# Mutating an antibody Fv against a Streptomyces anti-anti-sigma factor

The target was the anti-anti-sigma factor from Streptomyces sp. TLI_171.

Target sequence, possibly a single domain: MLVGEEAVVSGHRLKASTRRVGPMVVCSFSGDVVQEAAAVAENVLDKALAEEPAVLGVDLSGVGLFTSTGLNVLIQVRKRAAATEIPLVLIAPSLGVRRVLELTETGFLFPAFDTAEQAVSGLDGLTGGRGAV

Starting Fv, numbered sequentially along each chain: VH: DVQLQESGPSLVKPSQTLSLTCSVTGDSITKGSSSWIRKFPGNRLEYMGYVNSGGAILYNPSLKSRISITRDTSKNQYYLDLNSVTTEDTATYYCANRAGAYWGQGTLVTVSA VL: DIVLTQSPATLSVTPGNSVSLSCRASQSIFGFLHWYQQKSHESPRLLIKAADELESGIPSRFSGSGSGTDFTLSINSVETEDFGMYFCQQFASGARTFGGGTKLEIK

Predicted complex (target, then binder):
Amino acid sequence: MLVGEEAVVSGHRLKASTRRVGPMVVCSFSGDVVQEAAAVAENVLDKALAEEPAVLGVDLSGVGLFTSTGLNVLIQVRKRAAATEIPLVLIAPSLGVRRVLELTETGFLFPAFDTAEQAVSGLDGLTGGRGAV
Amino acid sequence: DVQLQESGPSLVKPSQTLSLTCSVTGDSITKGSSSWIRKFPGNRLEYMGYVNSGGAILYNPSLKSRISITRDTSKNQYYLDLNSVTTEDTATYYCANRAGAYWGQGTLVTVSA
Amino acid sequence: DIVLTQSPATLSVTPGNSVSLSCRASQSIFGFLHWYQQKSHESPRLLIKAADELESGIPSRFSGSGSGTDFTLSINSVETEDFGMYFCQQFASGARTFGGGTKLEIK
């Protein structure tokens, strides 16, 4: 089990935690994903990607303010993940996140699910089986 | 300098288990994903499954009842077992690493009575 | 399963000309698509990652584009070493389906 991380940045508090859900690693964020938090959010996601999950989930249910900087973090991490056959998916994106995706017309880049368990099931064939190691 | 090499029988009888080995040199199999892909006559490719660096498994759903992918990190090898083969399993079998960045040369396996 | 349909099945081209190869998915795959080349008697070779990222060591005459369901591999000024099979592969689902391929051949 991965453990949570907390970042406190310039007048904004972004909390992050990371956990496994079968073949998925899920990073959950609470707070604002703005310019001051971008590097921390990206670092949390890149650390999760280094675990080489079958899919990287980003839970944005706790995100308040979300700007084009937050979107750029998602896009850049998505690109790095996809380069190694790891799809990045969104879990429960908040209204603020969904509005930015809609306004920028970038929602088509991201599968979105209400729960991590639905994301595993919805990506068909992504199972949590463990082989002998 | 990373090299992958498939090995195993070239002929298997129907209903038997097809067992292949991928031997990897120049990199550790724990540093990335290890996968099996096969190419049928007629140039159709099928992704069979992988084991990731942490040992988690993903199988193609169409093969899930018959396939097993395992590894031996001390030998830097990973393996494919495909049970209950039929002539429709005749194909060239490839191992691949690092999400398709490195491939073995492929080994033709014929399933025939 | 997600079906990838590649067109044309065969594409004849004179070296020096440019071509585009199509891959269409039966549902959105969000850009989770790789392009591979496979020449006769060789293993597949990764060309393009995640729809548009050129793999290290691949000539810049190759490029990829598209998102959602419609994807294109472009080869500017085809060279003789480019003839062979081209496959798209999606990783939006666990089946990680390949397309049926396009054969690029000399005209």
């Amino acid at each position: 089990m991965l453990v949570g991380e907390e970042a406190v940045v310039s007048g904004h508090r972004l909390k992050a935690s990371t956990r496994r859900v079968g073949p998925m690693v899920v990073c959950s964020f609470s707070g604002d994903v703005v310019q001051e938090a971008a590097a921390v959010a990206e670092n949390v996601l890149d650390k999760a990607l280094a675990e080489e999950p079958a899919v990287l989930g980003v839970d944005l249910s706790g995100v308040g303010l979300f700007t084009s900087t937050g979107l750029n973090v998602l896009i850049q991490v998505r690109k790095r993940a996809a380069a190694t056959e790891i799809p990045l998916v969104l879990i429960a994106p908040s209204l603020g996140v969904r509005r930015v995706l809609e306004l920028t017309e970038t929602g088509f880049l991201f599968p979105a699910f209400d729960t991590a368990e639905q994301a595993v099931s919805g990506l068909d064939g992504l199972t949590g089986g463990r082989g002998a190691v | 300098d990373v090299q992958l090499q498939e090995s195993g029988p070239s002929l298997v009888k129907p209903s038997q288990t097809l067992s292949l080995t991928c031997s990897v040199t120049g990199d550790s199999i724990t540093k990335g994903s290890s996968s099996w892909i096969r190419k049928f006559p007629g140039n159709r490719l099928e992704y069979m499954g992988y084991v990731n660096s942490g040992g988690a498994i993903l199988y193609n759903p169409s093969l899930k009842s018959r396939i097993s992918i395992t590894r031996d990190t001390s030998k830097n090898q990973y393996y494919l077992d495909l049970n209950s083969v039929t002539t429709e399993d005749t194909a060239t079998y490839y191992c691949a690493n690092r999400a398709g960045a490195y491939w073995g040369q492929g080994t033709l396996v014929t399933v025939s009575a | 399963d997600i079906v990838l349909t590649q067109s044309p099945a065969t594409l004849s081209v004179t070296p020096g000309n440019s071509v585009s190869l199509s891959c269409r998915a039966s549902q959105s795959i969000f850009g989770f698509l790789h392009w591979y080349q496979q020449k006769s008697h060789e293993s597949p070779r990764l060309l393009i990652k995640a729809a548009d990222e050129l793999e290290s060591g691949i000539p810049s005459r190759f490029s990829g584009s598209g998102s959602g369901t419609d994807f294109t591999l472009s080869i500017n000024s085809v060279e003789t070493e480019d003839f062979g099979m081209y496959f798209c592969q999606q990783f939006a689902s666990g089946a990680r389906t390949f397309g049926g391929g396009t054969k690029l051949e000399i005209k």

All structures and binding effects described here were predicted by computer rather than measured.

## Step 1. VL p.Gly94Thr

With p.Gly94Thr in CDR-L3, the Fv was predicted to bind more tightly. VL Gly94 had formed backbone-to-backbone hydrogen bonds with target Leu123 and Asp124. Threonine kept the backbone bond to Leu123 and hydrogen-bonded to Asp124, while the pose shifted. A side chain able to meet the target here may have helped, as may the loss of glycine's flexibility. This design became the baseline.

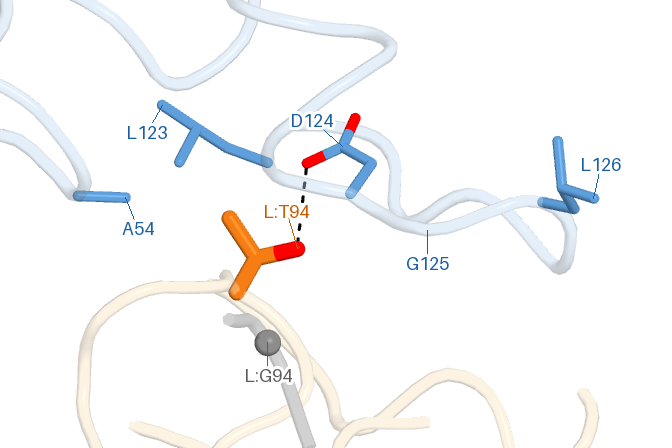
VL p.Gly94Thr is shown near target Leu123 and Asp124, with the old residue in gray, the new one in orange and the target's residues in blue. Here and below, any dashes link polar atoms that lie close in one sampled model; the text follows the consensus of the predictions, so the two can differ.

## Step 2. VL p.Thr94Leu

Predicted affinity stayed about level when p.Thr94Leu altered the same position. Leucine traded threonine's hydrogen bonds for packing against target Leu123 and Asp124. Polar and nonpolar side chains thus served similarly, suggesting that having one mattered more than any particular hydrogen bond. The baseline kept threonine.

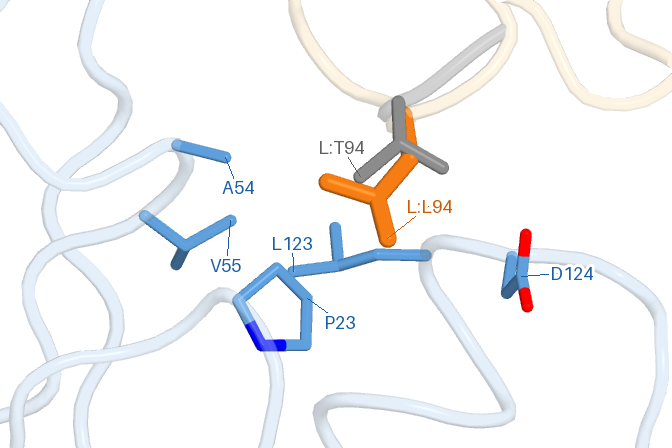
VL p.Thr94Leu is shown with target Ala54, Leu123 and Asp124.

## Step 3. VL p.Phe91Lys

The CDR-L3 mutation p.Phe91Lys gave a far poorer predicted binder and was dropped. VL Phe91 had rested against target Ala82, Glu85 and Ile86, whereas the lysine variant could not be placed reliably. Despite the nearby glutamate, a flexible, positively charged chain was probably no substitute for the ring's broad nonpolar face.

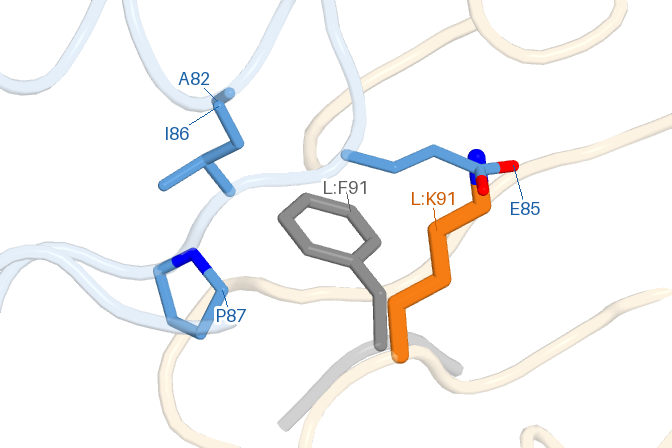
VL p.Phe91Lys is overlaid on the baseline pose beside target Ala82, Glu85, Ile86 and Pro87.

## Step 4. VL p.Phe32Arg

With p.Phe32Arg in CDR-L1, predicted affinity fell sharply. VL Phe32 had packed against target Arg78, Pro87 and Pro111, and no dependable structure emerged for the variant complex. Aromatic rings fit well against prolines, so arginine may have sacrificed that fit while bringing a like charge near Arg78. Phenylalanine stayed.

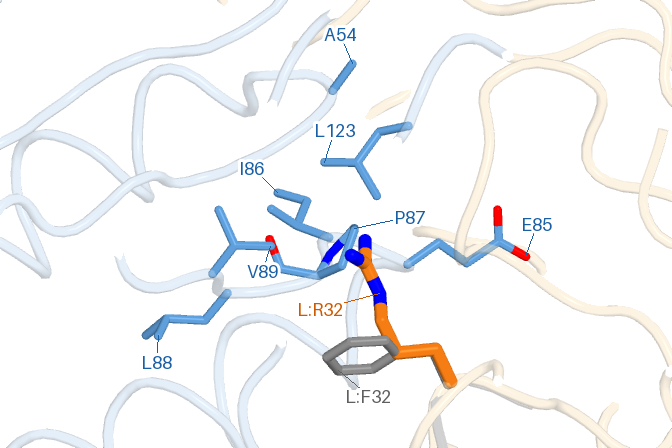
VL p.Phe32Arg is superimposed on the baseline pose near target Ile86, Pro87 and Leu88.

## Step 5. VH p.Asn52Tyr

In CDR-H2, p.Asn52Tyr was computed to be unfavorable. VH Asn52 had both touched target Glu52 and hydrogen-bonded to its backbone. Tyrosine spread across target Glu52, Pro53 and Ala54 but lost that bond. This loop appeared to suit a compact polar partner better than a large ring, and asparagine was retained.

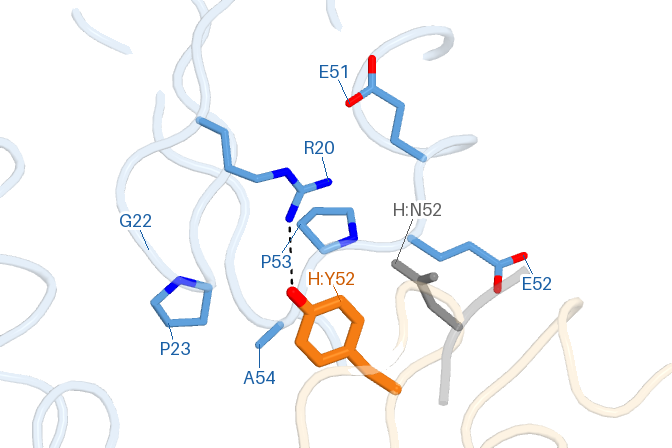
VH p.Asn52Tyr is shown beside target Glu51, Glu52, Pro53 and Ala54.

## Step 6. VH p.Ala56Thr

Also in CDR-H2, p.Ala56Thr left predicted binding essentially unchanged. Neither residue made lasting contact with the target, so the added hydroxyl apparently had no partner there. The baseline stood.

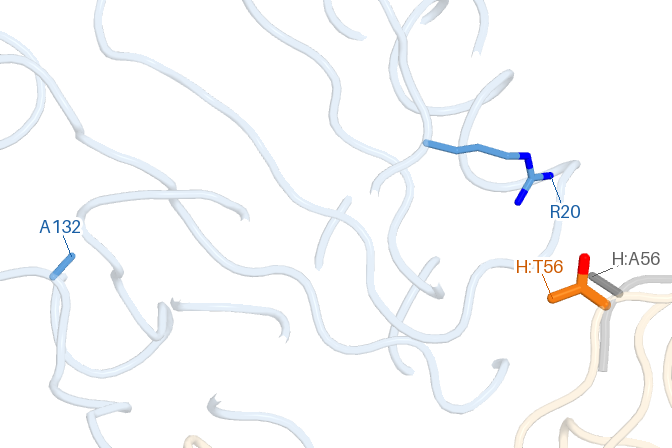
VH p.Ala56Thr is shown with target Arg20 and Ala132.

## Step 7. VH p.Ala99His

The CDR-H3 mutation p.Ala99His was computed to be roughly neutral and was not adopted. VH Ala99 had lain against target Thr84 and Glu85, while histidine reached only Thr84. Elsewhere, VH Leu58 settled against target Ala54, possibly offsetting the loss.

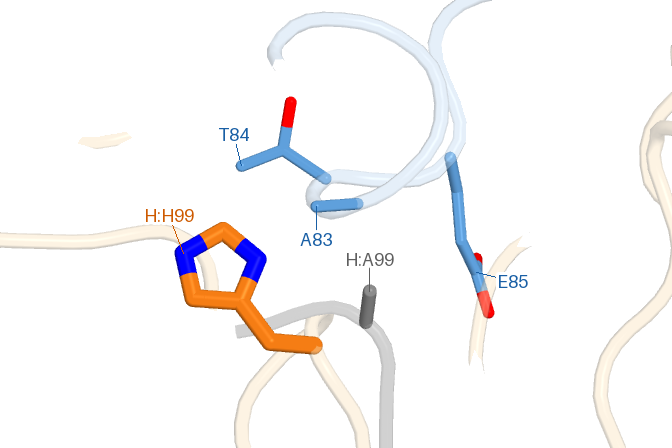
VH p.Ala99His is shown next to target Ala83, Thr84 and Glu85.

## Step 8. VH p.Arg98Trp

Next door in CDR-H3, p.Arg98Trp was predicted to destabilize the complex. Neither side chain engaged the target consistently, so direct contacts did not explain the result. The pose moved, perhaps because the bulky ring altered the loop. Arginine was kept.

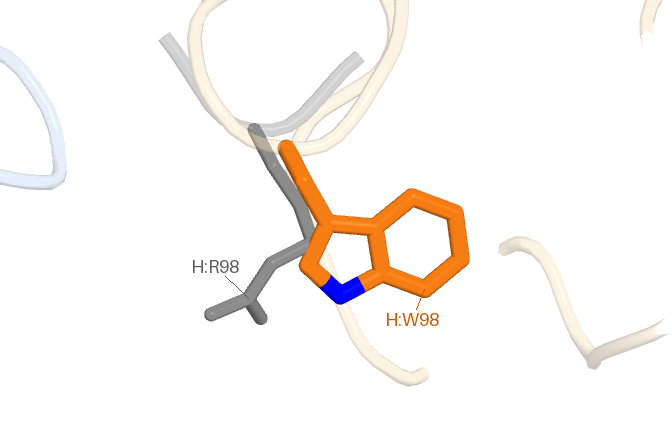
VH p.Arg98Trp is shown with no target residue near enough to draw.

## Step 9. VH p.Leu58Phe

Carrying p.Leu58Phe in CDR-H2, the Fv was predicted to bind more weakly. Both residues only grazed target Ala54, but the pose changed. VH Asn52 lost its packing against target Glu52, and VL Phe30 lost its backbone hydrogen bond to target Arg78 and its contact with Phe110. These losses seemingly outweighed new packing between VL Arg96 and target Glu85. The mutation was discarded.

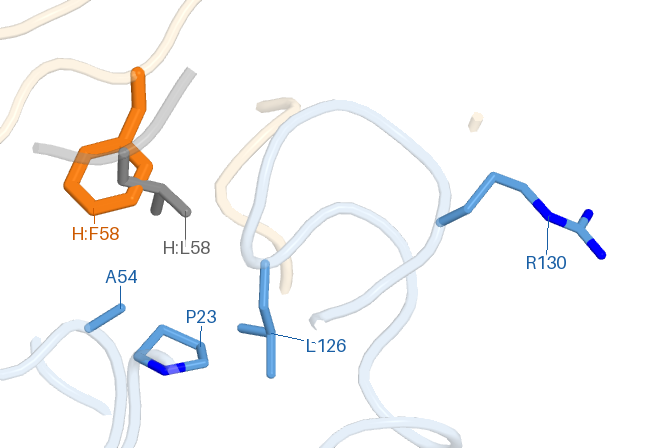
VH p.Leu58Phe is shown among target Pro23, Ala54, Leu126 and Arg130.

## Step 10. VH p.Ala99Leu

With p.Ala99Leu in CDR-H3, predicted affinity fell, and alanine remained. Leucine kept the contact with target Thr84 and lost the one with Glu85. Histidine had done likewise without penalty, so neither that loss nor size alone explained the outcome. Leucine's branched, nonpolar shape may have been harder to accommodate.

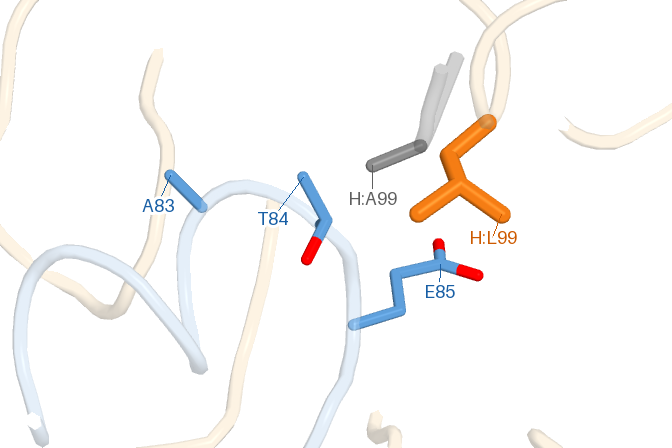
VH p.Ala99Leu is shown with target Ala83, Thr84 and Glu85.

## Step 11. VL p.Gly31Ala

In CDR-L1, p.Gly31Ala was computed to be strongly unfavorable. VL Gly31 had only brushed target Arg78, yet the alanine variant had no trustworthy pose. Glycine needs little room and allows unusual backbone angles, either of which might have helped position the flanking VL Phe30 and Phe32. The baseline kept glycine.

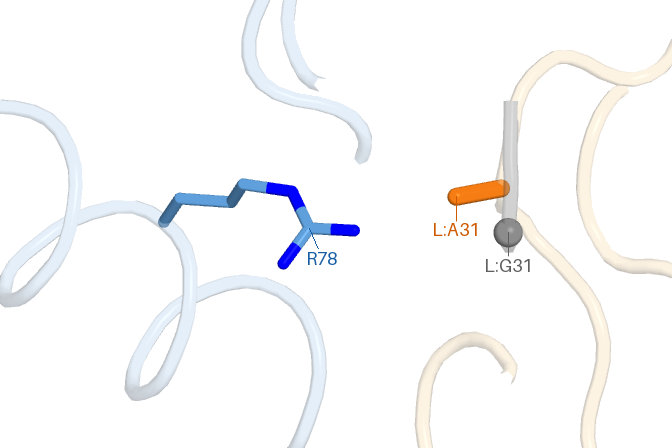
VL p.Gly31Ala is shown beside target Arg78.

## Step 12. VH p.Lys31Arg

The CDR-H1 mutation p.Lys31Arg produced a comparable predicted binder and was not carried forward. Both side chains made only marginal contact with target Glu52, consistent with a charge-preserving swap at the edge of the interface.

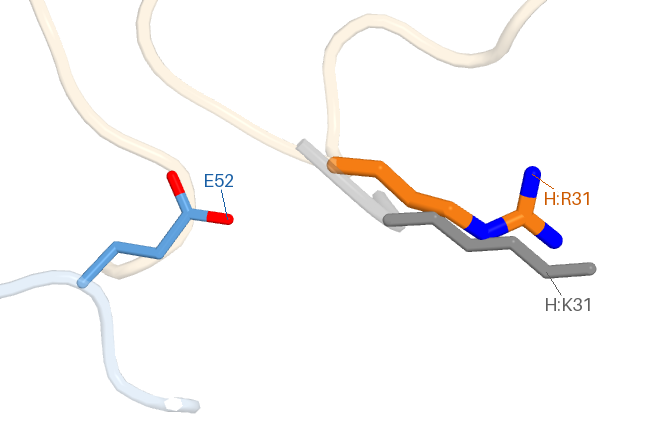
VH p.Lys31Arg is shown near target Glu52.

## Step 13. VL p.Ala92Leu

With p.Ala92Leu in CDR-L3, predicted affinity rose. VL Ala92 had scarcely reached target Leu123, but the longer leucine packed against it. Bringing these nonpolar side chains together probably outweighed the loss of packing between VH Asn52 and target Glu52. The mutation joined VL Thr94 in the baseline.

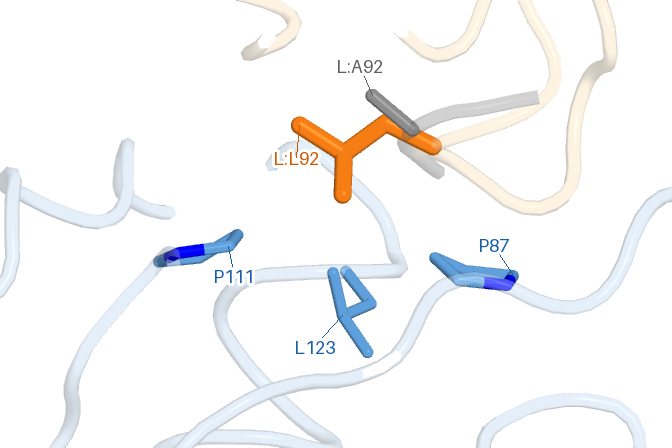
VL p.Ala92Leu is shown with target Pro87, Pro111 and Leu123.

## Step 14. VL p.His34Tyr

In CDR-L1, p.His34Tyr was predicted to stabilize the complex. VL His34 had packed against target Glu85. Tyrosine preserved that contact and added hydrogen bonds to the backbone of target Ala82, Ala83 and Glu85. Its longer reach plausibly placed a hydroxyl at the end of this helix, where backbone groups often lack partners.

Changes in VH may also have contributed. VH Arg98 gained hydrogen bonds to the backbone of target Glu52 and Pro53, and VH Asn52 packed against Glu52 again, although VH Ala99 lost touch with target Thr84 and Glu85. This variant became the baseline.

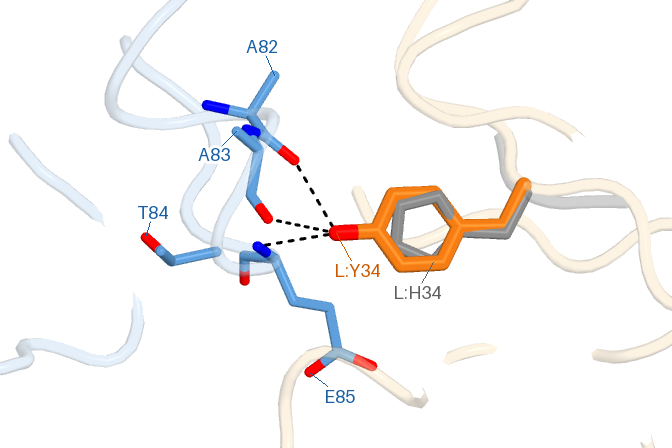
VL p.His34Tyr is shown beside target Ala82, Ala83, Thr84 and Glu85.

## Step 15. VL p.Phe91Tyr

The CDR-L3 mutation p.Phe91Tyr made little difference to predicted affinity. Either ring covered target Ala82, Glu85, Ile86 and Pro87, which, given the lysine result, suggested that the aromatic surface was what mattered. Contacts elsewhere were reshuffled: for example, VH Arg98 gained a hydrogen bond to the target backbone at Thr84 and lost one at Ala54. Phenylalanine was retained.

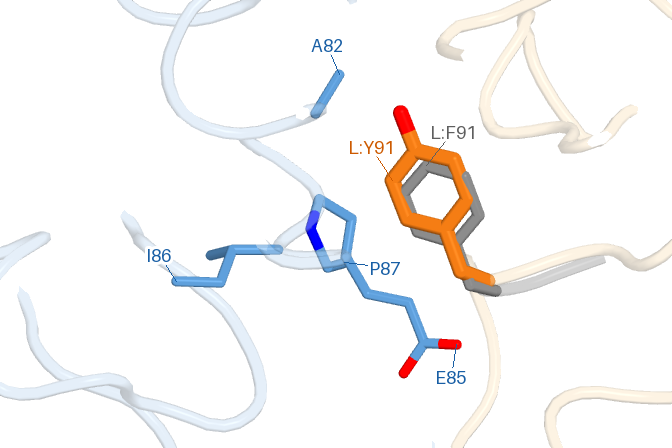
VL p.Phe91Tyr is shown with target Ala82, Glu85, Ile86 and Pro87.

## The final design

The best design combined VL p.Gly94Thr, p.Ala92Leu and p.His34Tyr with an unchanged VH, and was predicted to bind far more tightly than the starting Fv.

Final sequence: VH: DVQLQESGPSLVKPSQTLSLTCSVTGDSITKGSSSWIRKFPGNRLEYMGYVNSGGAILYNPSLKSRISITRDTSKNQYYLDLNSVTTEDTATYYCANRAGAYWGQGTLVTVSA VL: DIVLTQSPATLSVTPGNSVSLSCRASQSIFGFLYWYQQKSHESPRLLIKAADELESGIPSRFSGSGSGTDFTLSINSVETEDFGMYFCQQFLSTARTFGGGTKLEIK

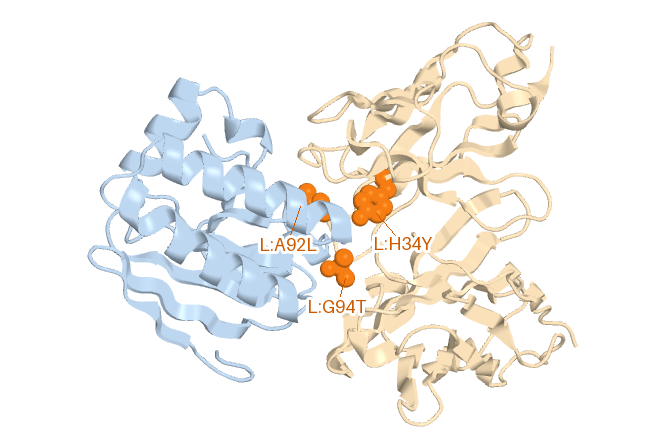
The final complex is shown with the target in pale blue, the Fv in pale orange and the mutated side chains as orange spheres.

## What the predictions favored

On VL, the predictions favored aromatic rings at positions 32 and 91, against the target surface around Ala82 and Pro87. VL Phe30, never mutated, extended this packing over target Phe108 to Pro111. Tyrosine suited VL position 34, where it could hydrogen-bond to the helix end. Near target Leu123 and Asp124, leucine was preferred to alanine at VL position 92, and threonine or leucine served at 94.

Polar contacts carried much of the remaining modelled interface. VH Ser33, Asn52 and Ser53 hydrogen-bonded to target Glu52, while VH Arg98 and VL Arg96 formed salt bridges with target Glu85. Of these binder residues, only Asn52 and Arg98 were varied, and each fared better than its aromatic replacement.

The predictions argued most strongly against replacing VL Phe32 or Phe91 with positively charged residues, or adding even a methyl group at VL Gly31. They also disfavored phenylalanine at VH position 58 and leucine at VH position 99, while modest swaps at the peripheral VH positions 31 and 56 offered no clear gain.